# Side-chain edits at a nanobody interface with a DUF4242 domain-containing protein

The target, a DUF4242 domain-containing protein from Pseudomonadota, possibly one domain of it: MNNYIVTHTFKSKEAKEAFAKAGEGISEEEQIQSMTGENAACQMSWETPGDSLTMFCYWKAKSPDDVNTMLADYNEFFEPHQFELTNEPIKFTA

The starting binder, a nanobody: QVQLVESGGGLVQVGGSLRLSCVVSGSNFDLRPVGWYRQAPGKRREMVADINSRGDANYAGSVKGRFTISRDNAKKTSYLQMNNVKPEDTGVYYCRLLTMLNYWGQGTQVTVSS

Co-folded model of the target and the binder:
């Protein structure tokens, strides 16, 4: 398993709004299960404030292709995802 | 686009059996947990069973020991085997693919008669 910081970019403001609407009513447990697989699992996610179209996620995955496979159901909403291979995160609090 | 089609519903006698099917297209089905839910008239939709990508199943207490969820990844299909059905099992049964998107099928009616 490798560590990736992944940038997800919505295709448009309309796509961002459509994604949010399509996800209404999804519980936190269901969100976690949908992003957890044998070959890729999302660890942390950050949305950006304001009119920004980006999200940042920390993934543990065997490869970028495994993340793309996990996210293929959402391709209509996003530009191609961008990957940065990283080391293990360092947590400076608690 | 993800599509889910439930089938196999109908009339069944109390104590009888029925097998529901859910065929999924337009998704990485093999990676996704599948859930079965039901809704009786005037009631909220409730979870009945779910099965993860490895085949691990969970059941609502009211159906445990009577219903069995399964999946066939080659056919992109989930099954709900309903045994020893009771009047309270009457309702519309829905399958759901657990994603970040709230996708539901159209449902299939199950009516348990005495």
């Amino acid at each position: 398993m490798n560590n990736y910081i992944v940038t997800h970019t919505f295709k448009s403001k309309e796509a961002k709004e459509a994604f949010a609407k399509a996800g209404e009513g999804i519980s936190e447990e269901e969100q976690i299960q949908s992003m957890t697989g044998e070959n890729a699992a999302c660890q942390m996610s950050w949305e950006t404030p304001g009119d920004s179209l980006t999200m940042f996620c920390y993934w543990k995955a065997k490869s970028p292709d495994d993340v793309n496979t996990m996210l293929a159901d959402y391709n209509e909403f996003f530009e191609p995802h961008q990957f940065e291979l990283t080391n293990e995160p360092i947590k400076f609090t608690a | 686009q993800v599509q889910l089609v439930e089938s196999g519903g109908g009339l069944v006698q109390v104590g009888g059996s029925l097998r529901l099917s859910c065929v999924v297209s337009g998704s990485n089905f093999d990676l996704r947990p599948v859930g079965w839910y039901r809704q009786a008239p005037g009631k909220r939709r409730e979870m009945v069973a779910d099965i993860n990508s490895r085949g691990d199943a969970n059941y609502a207490g009211s159906v445990k020991g009577r219903f069995t969820i399964s999946r066939d990844n080659a056919k992109k299909t989930s099954y709900l085997q309903m045994n020893n059905v009771k009047p309270e099992d009457t309702g519309v049964y829905y399958c759901r693919l657990l994603t970040m998107l709230n996708y539901w099928g159209q449902g299939t009616q199950v009516t348990v008669s005495s």

Residues are numbered sequentially along each chain, without an antibody numbering scheme. All structures and effects described here are computed predictions that no experiment has verified.

The site spans helices and loops, with nonpolar residues such as the target's Phe19, Ile26, Met35, Tyr74 and Phe77 alongside acidic Glu30, Asp73 and Glu76. Initially, the binder's CDR1 loop meets the target around Asp73, while CDR3 packs against the nonpolar group. Each design is made from, and compared with, the best so far, called the working design.

## Design 1

Arginine in place of both the binder's Pro33 (CDR1) and Tyr103 (CDR3) is predicted to boost binding. Pro33 only grazes the target's Gln33, whereas Arg33 hydrogen-bonds to it. Tyr103 has no stable partner, but Arg103 forms a salt bridge with the target's Glu76. Long, positive side chains plausibly suit this acidic site, though their contributions cannot be separated. Both edits are carried forward.

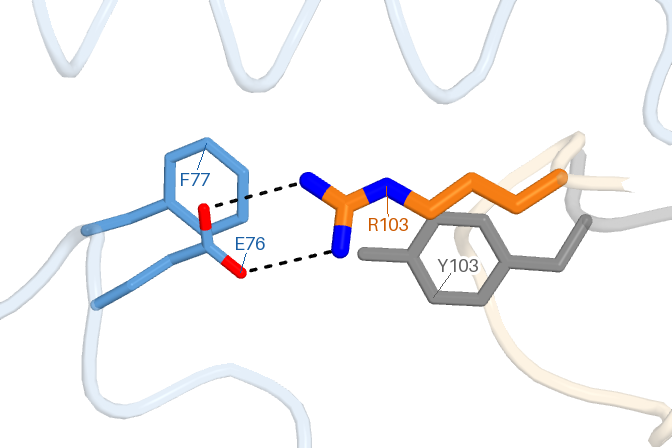
Arginine (new, orange) in place of Tyr103 (old, gray), with the target's Glu76 and Phe77 (blue). The close-ups each come from a single predicted structure, whose polar contacts are dashed; the text follows the consensus of the predictions, so the two can differ.

## Design 2

With phenylalanine in place of the binder's Arg32 (CDR1) and threonine in place of Asn58 (CDR2), predicted affinity is essentially unchanged. Arg32 forms a salt bridge with the target's Asp73 and hydrogen bonds to the backbone of Ser34 and Met70. Phe32 simply packs against Ser34, suggesting that those polar contacts are replaceable. Position 58 makes no lasting contact either way. Neither edit is kept.

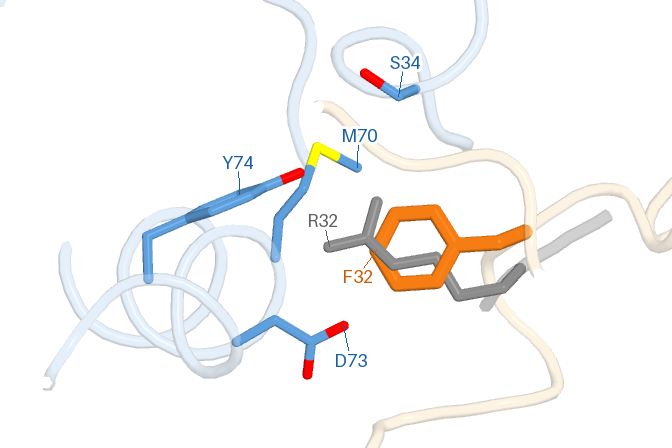
Phenylalanine in place of Arg32, with the target's Ser34, Met70, Asp73 and Tyr74.

## Design 3

Given tryptophan in place of the binder's Arg33 and valine in place of Thr99 (CDR3), the design ranks far lower. No reliable complex is predicted, so the cause is uncertain. Tryptophan might disrupt the hydrogen bond to the target's Gln33, while valine removes a hydroxyl beside its Tyr74. The working design stands.

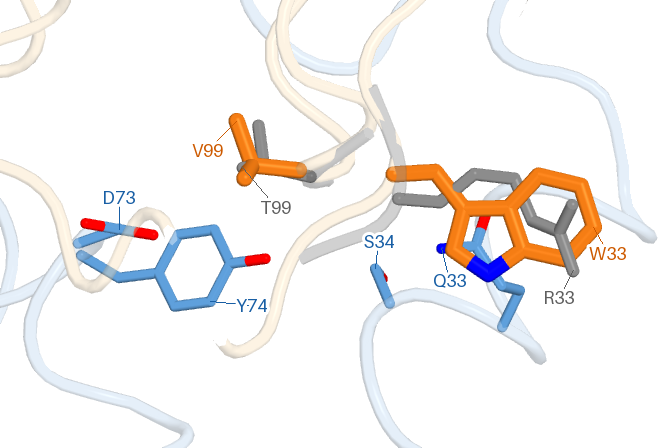
Valine in place of Thr99 and tryptophan in place of Arg33, with the target's Gln33, Ser34 and Tyr74.

## Design 4

The binder takes phenylalanine in place of Arg32, serine in place of Thr99 and isoleucine in place of Leu101 (CDR3), and predicted affinity rises sharply. Ser99 retains threonine's packing against the target's Tyr74 and adds a hydrogen bond to it. Ile101 keeps leucine's contacts with the target's Phe19, Tyr74 and Phe77 and also reaches Ala22. Phe32 lies against the target's Ser34 and Asp73.

Elsewhere, the binder's Asn28 gains hydrogen bonds to the target's Met70 backbone and Asp73, while the binder's Arg96 loses its salt bridge with Glu30. Since Phe32 brings no gain in design 2, a closer CDR3 fit is a plausible explanation, although no edit is isolated. All three are carried forward.

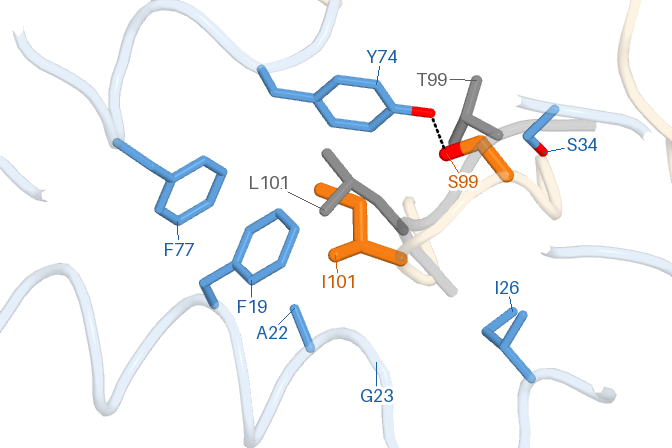
Isoleucine in place of Leu101 and serine in place of Thr99, with the target's Phe19, Ala22, Tyr74 and Phe77.

## Design 5

Asparagine in place of the binder's Ser53 (CDR2), with isoleucine in place of Asn102 (CDR3), is predicted to diminish binding greatly. Position 53 loses its hydrogen bond to the target's Gln33. Ile102 preserves the main-chain bond to the target's Ala22 and the packing against Ile26, but cannot replace asparagine's side-chain bonds to the backbone of Ala22 and Glu24. Leaving that backbone unpaired may be costly. Both edits are dropped.

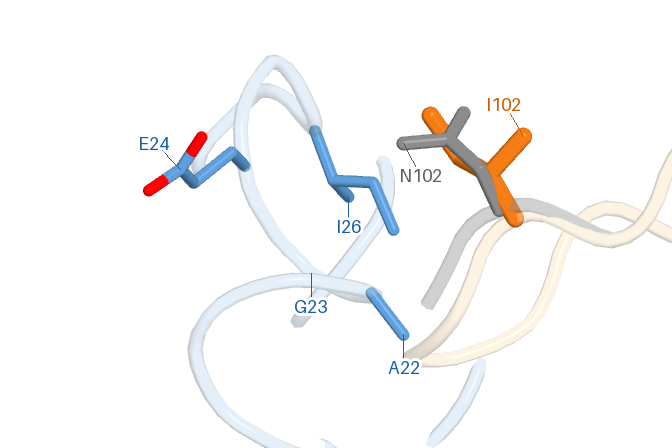
Isoleucine in place of Asn102, with the target's Ala22, Glu24 and Ile26.

## Design 6

Predicted affinity falls steeply when the binder carries phenylalanine in place of Leu31 (CDR1), lysine in place of Ser99 and methionine in place of Ile101. The model finds no convincing arrangement. Lysine may be too long for serine's position against the target's Tyr74, but the bulkier ring at 31 or the more flexible chain at 101 could also contribute. None is retained.

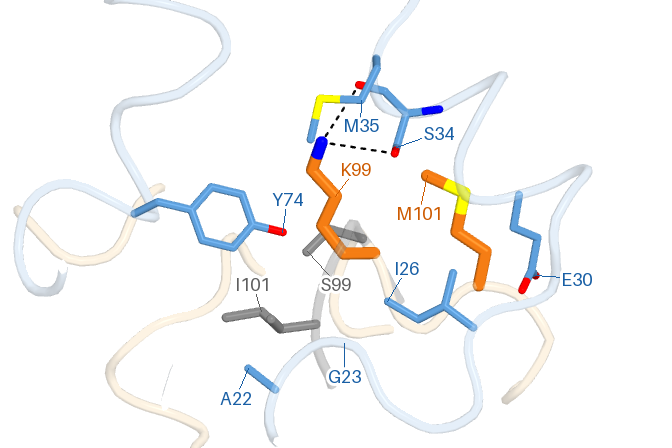
Lysine in place of Ser99 and methionine in place of Ile101, with the target's Ala22, Ile26 and Tyr74.

## Design 7

A binder with alanine in place of Leu31 and threonine in place of Ser99 ranks much lower. Its placement on the target is unresolved. Leu31 makes only glancing contacts and threonine occupies position 99 in earlier designs, so the contacts do not explain so large a loss. The working design is unchanged.

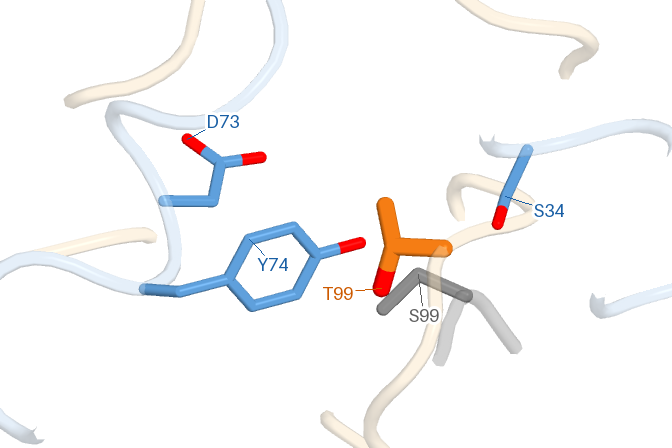
Threonine in place of Ser99, with the target's Ser34, Asp73 and Tyr74.

## Design 8

With asparagine in place of the binder's Ser53 and alanine in place of Arg54, both in CDR2, predicted affinity is higher. Asn53 keeps the hydrogen bond to the target's Gln33 and also packs against it, while position 54 has no stable contact before or after. The same asparagine makes no steady contact in design 5, so its value appears to depend on the accompanying edits. Both edits join the working design.

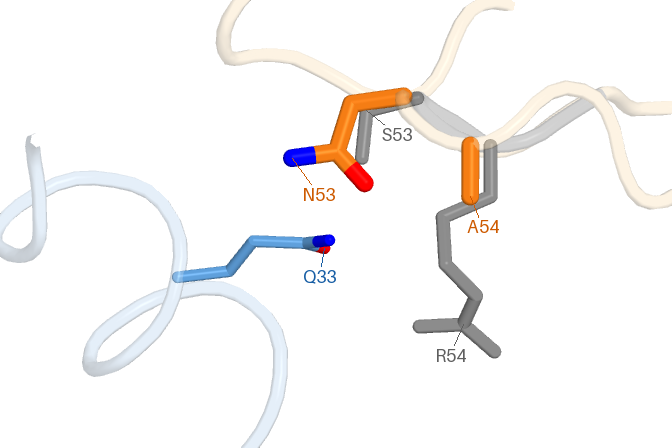
Asparagine in place of Ser53 and alanine in place of Arg54, with the target's Gln33.

## Design 9

Asparagine in place of the binder's Ser27 (CDR1) and tyrosine in place of Ser99 are predicted to diminish binding severely. No dependable complex emerges. The serines hydrogen-bond to the target's Asp73 and Tyr74, respectively, and larger polar groups may not fit the same geometry. The edits are discarded.

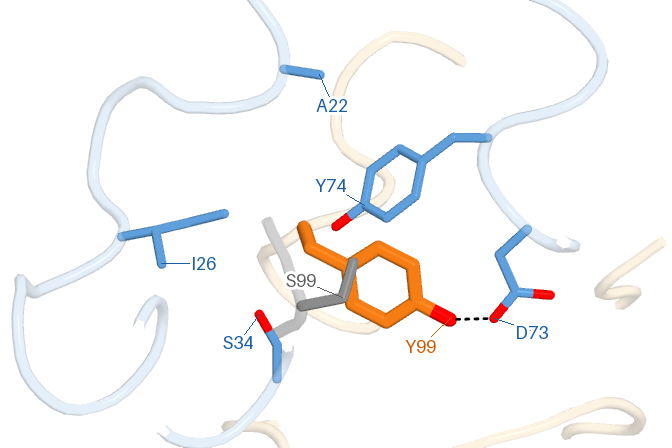
Tyrosine in place of Ser99, with the target's Ser34, Asp73 and Tyr74.

## Design 10

When the binder has leucine in place of Ser27 and tyrosine in place of Arg96 (CDR3), predicted affinity is far lower. The binding geometry is uncertain. Arg96 by now only brushes the target, whereas leucine cannot reproduce serine's hydrogen bond to the target's Asp73, which makes position 27 the likelier cause. Neither edit is adopted.

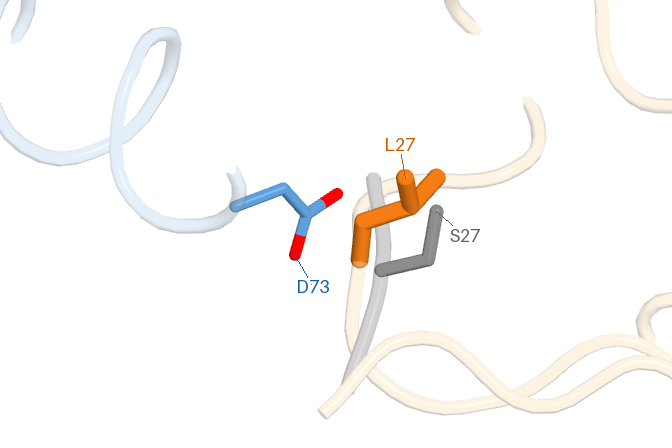
Leucine in place of Ser27, with the target's Asp73.

## Design 11

Combining serine in place of the binder's Asn28 (CDR1), asparagine in place of Phe32 and glycine in place of Met100 (CDR3) gives a design that ranks far lower. It cannot be placed with confidence. Glycine removes the side chain that packs against the target's Gln31, Ser34, Met35 and Tyr74. The other edits shorten a hydrogen-bonding side chain and remove a ring beside the target's Asp73. Any could matter, and all are dropped.

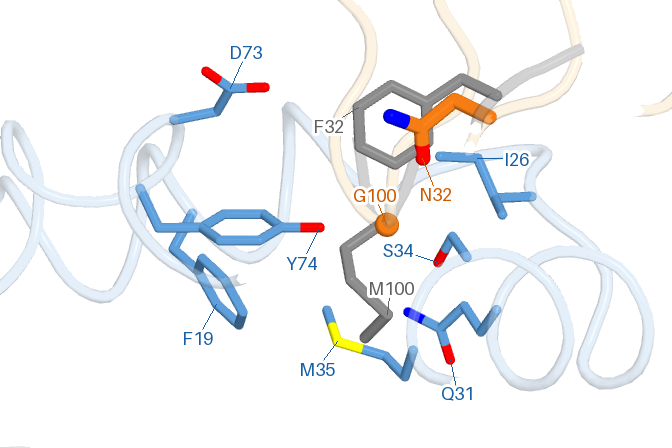
Glycine in place of Met100 and asparagine in place of Phe32, with the target's Gln31, Ser34, Met35 and Tyr74.

## Design 12

Predicted affinity falls with isoleucine in place of the binder's Leu98 (CDR3) and tryptophan in place of Met100. Trp100 newly reaches the target's Phe19, Met55 and Leu71 but gives up Gln31. Position 98 shifts from the target's nonpolar Ile26 to charged Glu30, probably a poorer partner, and the binder's Arg33 stops packing against Glu30. The ring's wider reach does not yield a net gain, and the working design stands.

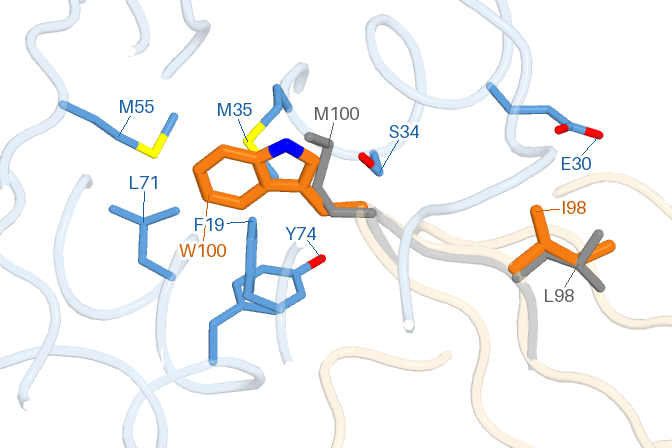
Tryptophan in place of Met100 and isoleucine in place of Leu98, with the target's Phe19, Glu30, Met55 and Leu71.

## Design 13

The binder receives glutamate in place of Gly26 (CDR1), aspartate in place of Ser27 and methionine in place of Leu98, and predicted affinity falls sharply. Glu26 brings a negative charge near the target's Asp73, Asp27 loses serine's bond to it, and the binder's Asn28 lets go of Asp73 and Thr69. Met98 still packs against the target's Ile26, so charge repulsion is the more plausible cause. No edit is kept.

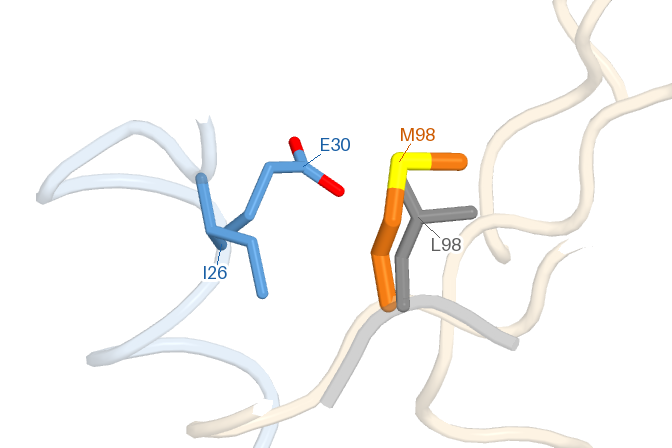
Methionine in place of Leu98, with the target's Ile26 and Glu30.

## Design 14

With leucine in place of the binder's Arg33, methionine in place of Leu98 and aspartate in place of Arg103, the design ranks much lower. No trustworthy complex is obtained. In the working design, Arg33 and Arg103 form salt bridges with the target's Glu30 and Glu76, respectively. Neither replacement can do so, and aspartate may be repelled. The edits are set aside.

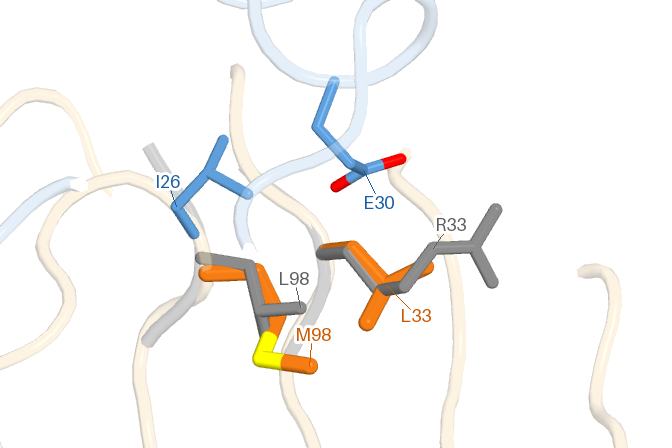
Leucine in place of Arg33 and methionine in place of Leu98, overlaid on the earlier design's pose, with the target's Ile26 and Glu30.

## Design 15

Aspartate in place of the binder's Asn28 and lysine in place of Asn102 are predicted to diminish binding greatly. The model settles on no clear orientation. Aspartate lacks the amide donor that bonds to the target's Thr69, Met70 and Asp73, and lysine may be too long to pair with its Ala22 and Glu24 backbone. Both asparagines stay.

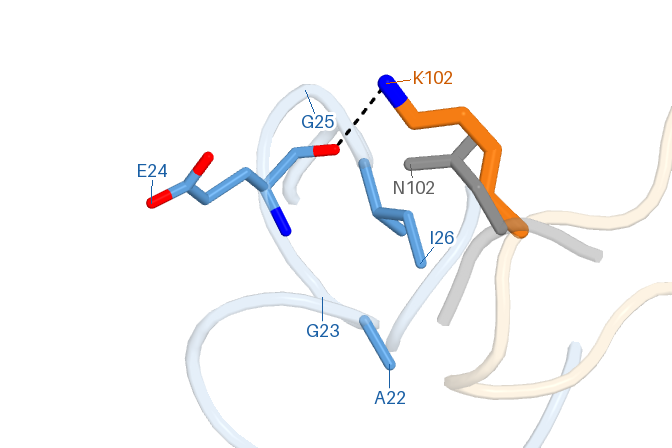
Lysine in place of Asn102, with the target's Ala22, Glu24 and Ile26.

## Design 16

Restoring arginine in place of the binder's Ala54, threonine in place of Ser99 and tyrosine in place of Arg103 leaves predicted affinity far lower. Thr99 packs against the target's Tyr74 without serine's hydrogen bond. Tyr103 keeps a bond to the target's Asp73 backbone but loses the Glu76 salt bridge. Position 54 remains out of steady contact, so those polar losses are the likelier cause. The reversions are not kept.

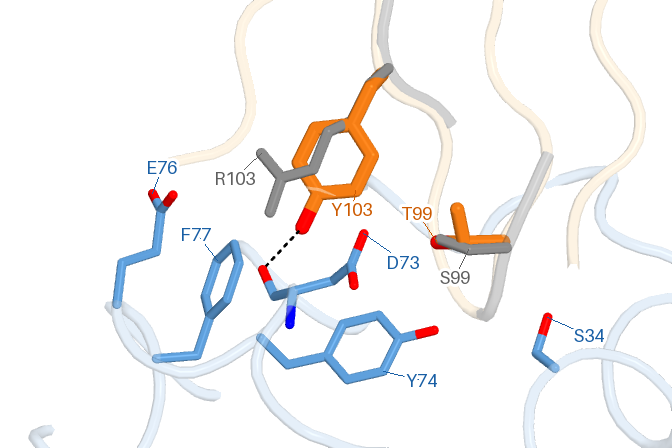
Threonine in place of Ser99 and tyrosine in place of Arg103, with the target's Asp73, Tyr74 and Glu76.

## What the predictions favor

Design 8 is the best overall, ranking far higher than the start with a confidently predicted interface.

Its sequence: QVQLVESGGGLVQVGGSLRLSCVVSGSNFDLFRVGWYRQAPGKRREMVADINNAGDANYAGSVKGRFTISRDNAKKTSYLQMNNVKPEDTGVYYCRLLSMINRWGQGTQVTVSS

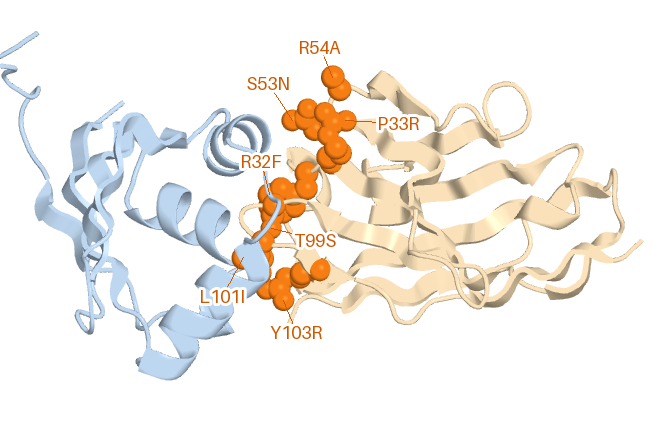
The final complex, with the target pale blue, the binder pale orange and side chains that differ from the start as orange spheres.

Because the edits come in groups, individual preferences remain inferences. The predictions favor a nonpolar CDR3 core, with the binder's Leu98 against the target's Ile26, Met100 against Met35 and Tyr74, and Ile101 against Phe19, Tyr74 and Phe77. In CDR1, the binder's Leu31 and Phe32 add packing on the target's Met70 and Ser34.

Around this core, they favor compact hydrogen-bonding side chains: the binder's Ser27 and Asn28 at the target's Asp73, Ser99 at Tyr74, Asn102 at the Ala22 and Glu24 backbone, and Asn53 at Gln33. Arginines at binder positions 33 and 103 complement the target's Glu30 and Glu76.

The changes to avoid, on these predictions, are negative charge near the target's Asp73 or Glu76, anything larger than serine at binder positions 27 and 99, loss of the amides at 28 and 102, and either glycine or tryptophan in place of Met100.